# Mutating a nanobody against a purine-binding chemotaxis protein

The target was the purine-binding chemotaxis protein from *Methanomethylovorans*.

Target sequence: MNALMQKNQNTQHADSDLLQLVIFQLGDEEFGVDIMAVQEIIKMPAITAIPQVPEYVTGVINLRGRIIVVIDLGKKFNILSSEKNEEYKVIVVELGDQVIGMMVDSVSEVLRIPGTSVDPAPDIIASAVSSNYIQGVGKLDDRLLILLDLRNVLSEHETKELYQYV

Starting nanobody, numbered sequentially along its chain: EVQLVESGGGLVQPGGSLTLSCAASGSTFRGGYVAWYRQAPGKKRELVAGILGDDITEYADSVKGRFTISRDNAKNSVYLQMNSLRAEDTAVYYCAVYRFTVDPETHWGQGTLVTVSS

Backbone model:
Amino acid sequence: MNALMQKNQNTQHADSDLLQLVIFQLGDEEFGVDIMAVQEIIKMPAITAIPQVPEYVTGVINLRGRIIVVIDLGKKFNILSSEKNEEYKVIVVELGDQVIGMMVDSVSEVLRIPGTSVDPAPDIIASAVSSNYIQGVGKLDDRLLILLDLRNVLSEHETKELYQYV
Amino acid sequence: EVQLVESGGGLVQPGGSLTLSCAASGSTFRGGYVAWYRQAPGKKRELVAGILGDDITEYADSVKGRFTISRDNAKNSVYLQMNSLRAEDTAVYYCAVYRFTVDPETHWGQGTLVTVSS
Repeated sequence: MNALMQKNQNTQHADSDLLQLVIFQLGDEEFGVDIMAVQEIIKMPAITAIPQVPEYVTGVINLRGRIIVVIDLGKKFNILSSEKNEEYKVIVVELGDQVIGMMVDSVSEVLRIPGTSVDPAPDIIASAVSSNYIQGVGKLDDRLLILLDLRNVLSEHETKELYQYV
Repeated sequence: EVQLVESGGGLVQPGGSLTLSCAASGSTFRGGYVAWYRQAPGKKRELVAGILGDDITEYADSVKGRFTISRDNAKNSVYLQMNSLRAEDTAVYYCAVYRFTVDPETHWGQGTLVTVSS
């Protein structure tokens, strides 16, 4: 693990001190995830519904011959979604051996911030979202970003359980 | 195995324009992250521009307003339109992609030289 991470760091020497984040929105909140966790961003495709799944599961899509479960991240976090369906994106991420689509209200930018700009989540944010999937809060001049660890949003057990419905 | 081939570099006068392209073989860019970096003699390699998905872009401050990154998935290519070129833009320009596998790593092309000189 560490040797492979050092190898990747050597090929991107100029950016070694910066976090590179994909910034997305759920409701009025801005979130960031490590770009290295993101396989791709796609526009919201046609969804095939699955019966008898948790309400945060939107359904499945066919991504180049692979069936991918898509979850509604706003519903997973109990955040009121925006009404702009045309801006919805699916963030495709790898969780263990599985690939999951995460539907978000919009994806706005790729942003580079110093690691020193990340503080622990304030108690009010940690209480409101109430989970292990928050890595911290990134500070910008006029806004705060809630940084997520995507590996903690769904456990490997939850992911395997979702793929049983497929 | 993904292979990246940059092209479009050359000699250009200050104020001129060039379009760089990066073509991939062995795999497709799709909605993944693709970036242009450059390295001038005696300097560290630095980000120039990046694109994620169809339209999520980033630019170094030194090139904002002058350079535009775009992608054409039908041609499996990413482009860097460089306008209002300056002597300080002289560098070898590299295309880079993240490989989305269990062990993610960055793949680089061979580079294309851009020289801005009178």

All structures and binding effects described here were computed rather than measured.

## Step 1: L52→R/E105→S

Introduced into the starting binder, L52→R/E105→S was a large setback for predicted binding. L52, in CDR2, had nestled against target V22, I41 and V110, while E105, in CDR3, had no consistent partner. The mutant could not be placed reliably on the target. Arginine's charge probably suited that hydrophobic patch poorly, but the two effects could not be separated.

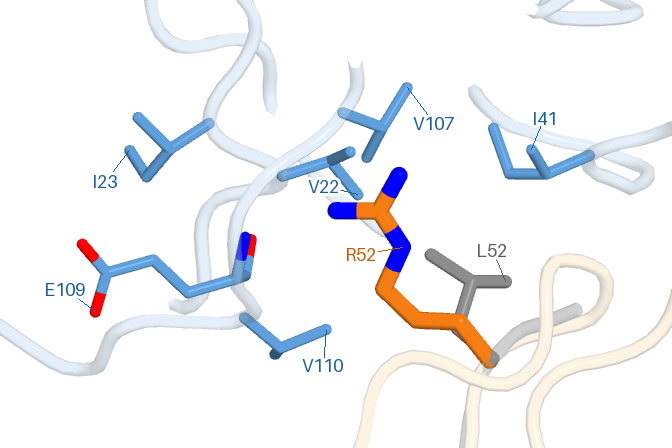
L52→R overlaid on the parent's pose, with the old side chain gray, the new one orange and target residues, including V22, I41 and V110, blue. These views use one predicted model apiece and draw its polar contacts as dashes; only those that persist from model to model count as bonds in the text.

## Step 2: E105→N

When E105→N was introduced alone, predicted binding weakened sharply. The mutation removed a negative charge from CDR3 and left no well-defined binding mode. Since E105 had made no lasting contact in the parent, the contacts did not explain the loss.

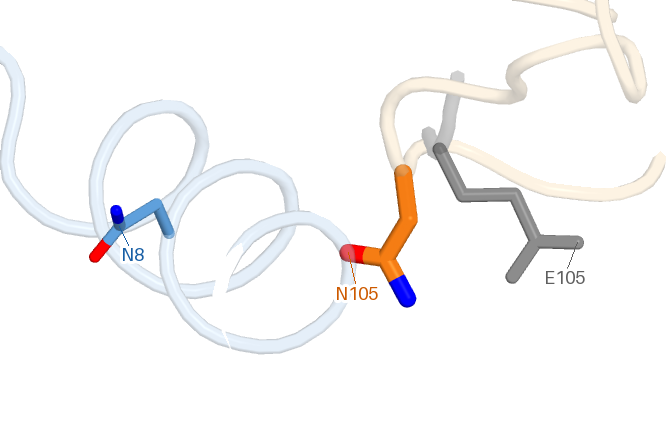
E105→N, shown with target N8.

## Step 3: G31→Y/E105→I

Per the model, G31→Y/E105→I probably impaired recognition of the target. G31, in CDR1, had formed a backbone-to-backbone hydrogen bond with target I41, and the mutant's placement was uncertain. A bulky ring may have disturbed that pairing, though losing E105 could also have been responsible.

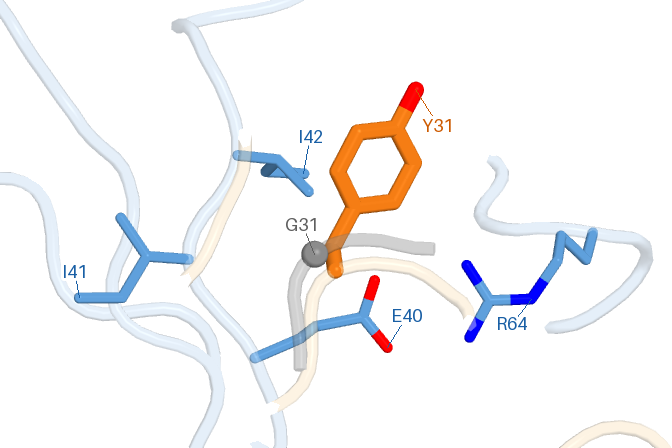
G31→Y, shown with target E40, I41, I42 and R64.

## Step 4: R30→S

When R30→S was modeled, the complex was stabilized. In CDR1, R30 had lain against target R64, bringing two positive charges together. Serine hydrogen-bonded to R64 instead, so a likely repulsion gave way to a favorable contact. This variant became the parent.

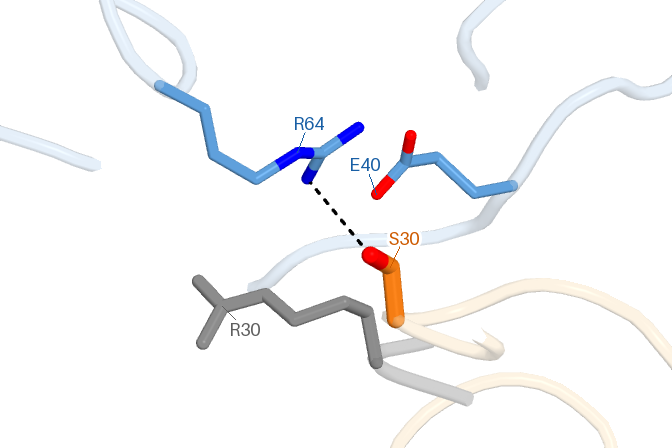
R30→S, shown with target E40 and R64.

## Step 5: I56→S

The prediction for I56→S was strongly affinity-reducing. I56, in CDR2, had rested on V107 and E109 of a target strand, and with serine no dependable complex emerged. The small polar side chain probably could not replace isoleucine's nonpolar surface.

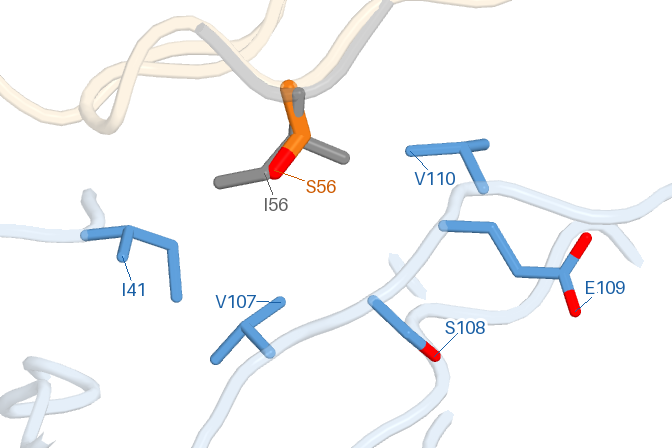
I56→S overlaid on the parent's pose, with target residues including V107 and E109.

## Step 6: E58→N/E105→W

Introduced into the parent, E58→N/E105→W was a major setback for computed binding. E58, in CDR2, had made a salt bridge with target R112 and a hydrogen bond to target Q20. Asparagine kept only the contact with target V110, and the binder's framework Y37 also lost its hydrogen bond to R112.

In this parent, E105 formed a salt bridge with target K7, which tryptophan merely leaned against. Losing either charge pair could have contributed.

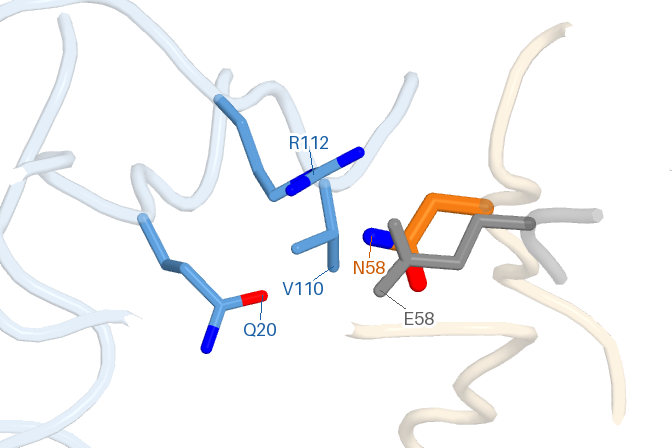
E58→N, shown with target Q20, V110 and R112.

## Step 7: T28→I

With T28→I in the binder, binding was predicted to weaken. T28, in CDR1, had only grazed target R64, and isoleucine found no regular partner. The binder shifted, and its Y33 lost contact with target V110, suggesting an indirect cost.

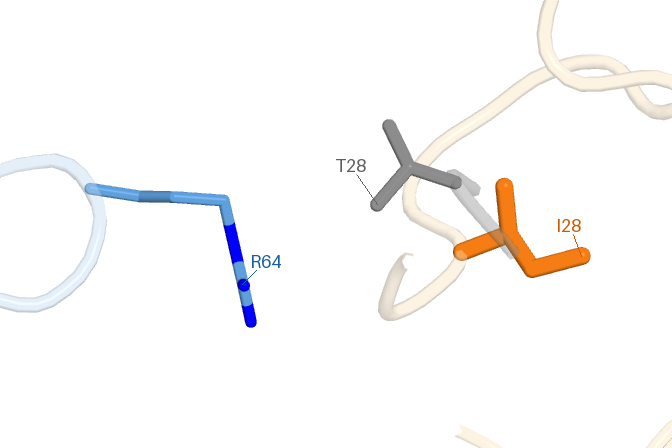
T28→I, shown with target R64.

## Step 8: L52→Y/F100→Y

According to the model, L52→Y/F100→Y probably impaired recognition severely. L52 had fitted against target V22, I41 and V110, and F100, in CDR3, against target M36. The mutant had no trustworthy placement. Tyrosine may have been too bulky or polar for the leucine's site, but the added hydroxyl at position 100 could also have mattered.

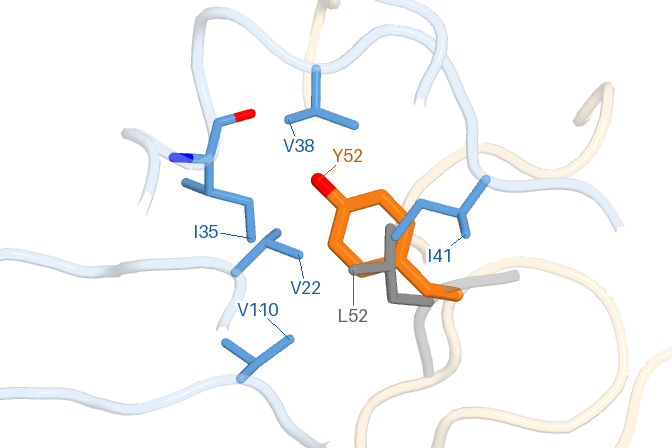
L52→Y, shown with target V22, I35, V38, I41 and V110.

## Step 9: V102→G

Modeling V102→G gave a more stable complex. Valine at this CDR3 position had made no persistent contact, whereas glycine's backbone hydrogen-bonded to target E94. Glycine allows backbone angles that valine disfavors, which may have let the loop reach that carboxylate. The new parent carried both R30→S and V102→G.

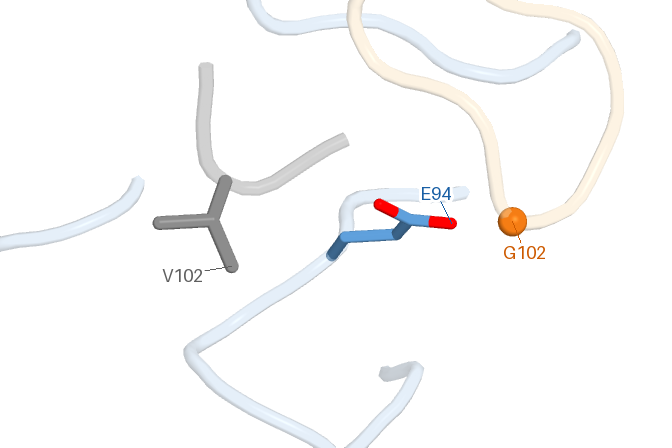
V102→G, with the old binder overlaid on the new pose beside target E94.

## Step 10: Y98→E

Y98→E was predicted to be roughly affinity-neutral. Y98, in CDR3, had hydrogen-bonded to target Q20 and lain against target I35 and M36. Glutamate retained only the M36 contact, and the binder moved. The contacts did not explain why this cost so little, and the parent kept Y98.

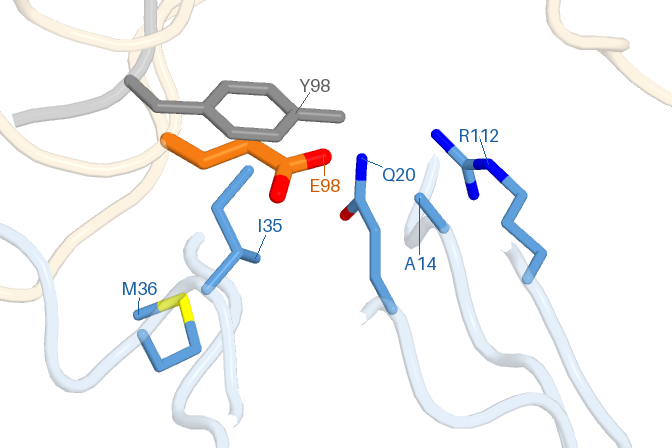
Y98→E, shown with target residues including Q20, I35 and M36.

## Step 11: E58→H

In this binder, E58→H was a large setback for predicted binding. Histidine still touched target V110 but lost the salt bridge with target R112 and the hydrogen bond to target Q20. Elsewhere, binder S30 and G31 lost their hydrogen bonds to target R64 and E40, respectively, and binder Y98 left target I35. As with asparagine in step 6, touching V110 seemed insufficient without the carboxylate.

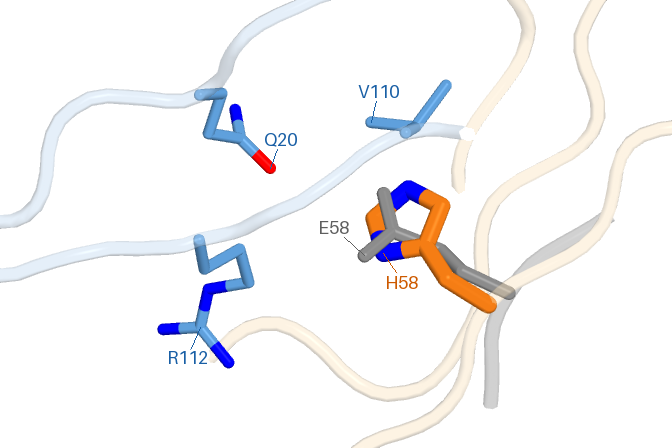
E58→H, shown with target Q20, V110 and R112.

## Step 12: Y33→F

Once Y33→F was introduced, computed binding weakened greatly. Removing this CDR1 hydroxyl eliminated a hydrogen bond to target Q20. The ring still met target Q20 and I35, and in the shifted complex it reached target V110, while binder E58 added packing against target R112. The extra packing apparently could not make up for the hydroxyl.

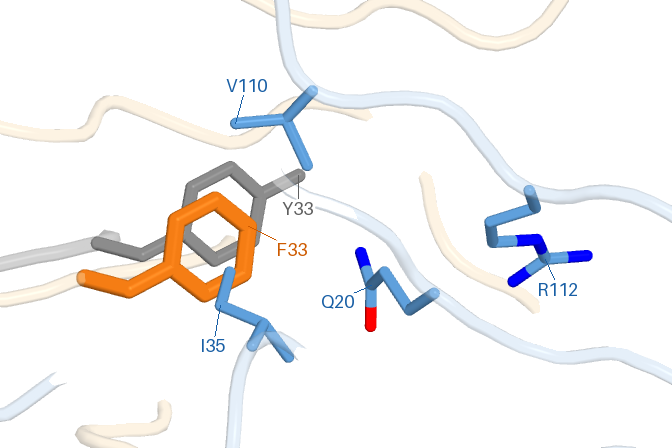
Y33→F, shown with target Q20, I35, V110 and R112.

## Step 13: G32→L

Per the model, G32→L probably did serious harm to recognition. G32, in CDR1, had only brushed target Q39 and E40. Leucine pressed against E40 and the binder moved, bringing its T28 onto target R64. The hydrogen bonds from binder S30 to R64 and from the binder's G31 backbone to E40 disappeared, suggesting there had been too little room for a large side chain.

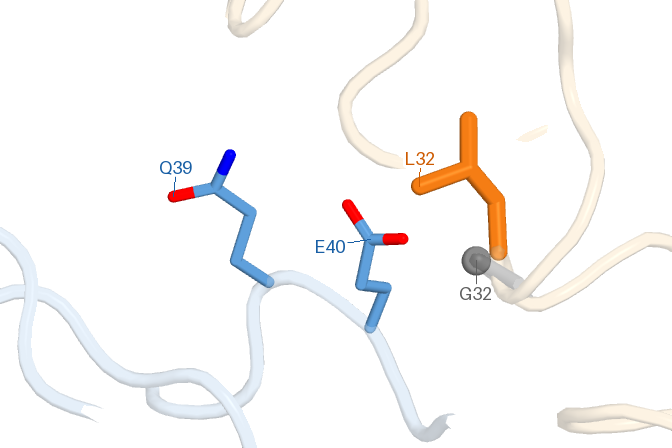
G32→L, shown with target Q39 and E40.

## Step 14: G31→N/D103→G

When G31→N/D103→G was modeled, the complex was stabilized. N31 preserved the backbone pairing with target I41, lost the hydrogen bond to target E40 and gained contact with target I42. In CDR3, D103 had lacked a steady partner, while glycine lightly touched target E94.

As the binder shifted, its E58 settled against target R112, and its R99 gained packing and a backbone hydrogen bond with target Q39. Covering I42 or removing a negative charge near E94 might have helped, but neither mutation was tested alone. Both were carried forward.

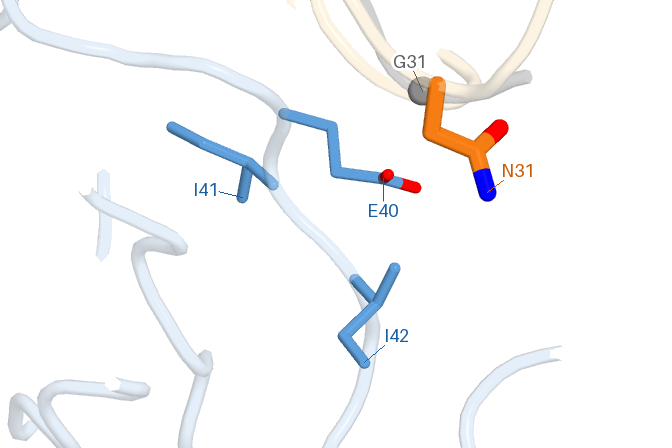
G31→N, shown with target E40, I41 and I42.

## Step 15: L52→Y/E58→L

The prediction for L52→Y/E58→L was strongly affinity-reducing. In the parent, L52 had covered target V22, I41 and V110, while E58 had engaged target Q20, V110 and R112. No convincing arrangement emerged for the mutant. Crowding at position 52 and the missing carboxylate at 58 were both plausible causes.

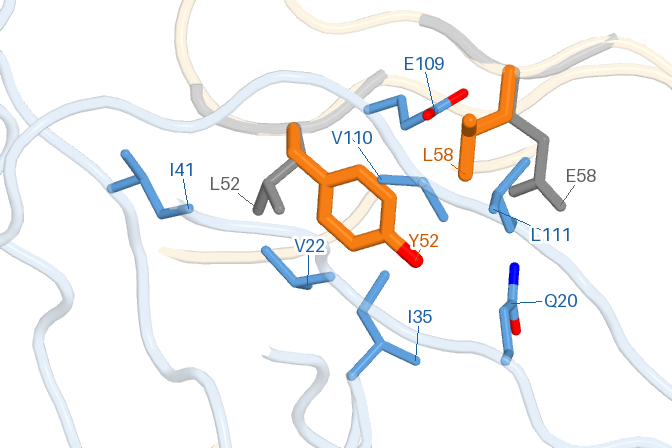
L52→Y/E58→L overlaid on the parent's pose, with target residues including Q20, V22, I41 and V110.

## What the predictions favored

The best design came from step 14 and carried R30→S/G31→N/V102→G/D103→G. Its interface was modeled with confidence, and its predicted binding was far better than the starting nanobody's.

Final sequence: EVQLVESGGGLVQPGGSLTLSCAASGSTFSNGYVAWYRQAPGKKRELVAGILGDDITEYADSVKGRFTISRDNAKNSVYLQMNSLRAEDTAVYYCAVYRFTGGPETHWGQGTLVTVSS

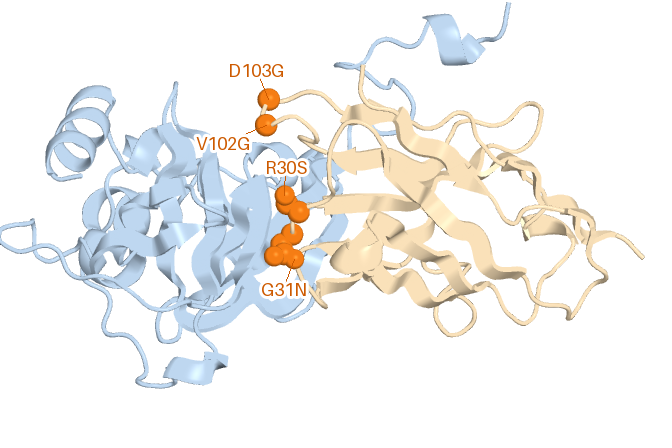
The final complex, with the target pale blue, the binder pale orange and side chains that differ from the start as orange spheres.

In CDR2, the predictions favored aliphatic side chains against the target's strands: L52 on V22, I41 and V110, and I56 on V107 and E109. They also favored a carboxylate at 58, paired with target R112 and Q20.

In CDR1, they favored a small polar residue at 30 beside target R64, backbone pairing from 31 to target I41, glycine at 32, and a tyrosine at 33 whose hydroxyl reached target Q20. The preferred CDR3 had glycines at 102 and 103, with R99 hydrogen-bonding to target M36 and Q39 and forming a salt bridge with target E94. Position 98 tolerated glutamate.

The predictions argued against positive charge at binder position 30, bulk at 32, a small polar residue at 56, and loss of the Y33 hydroxyl or E58 charge. Larger residues at 52 also fared badly, though only double mutants tested them. Even binder T28 and E105, which looked peripheral, were best left alone, since every variant that replaced either was predicted to bind more weakly.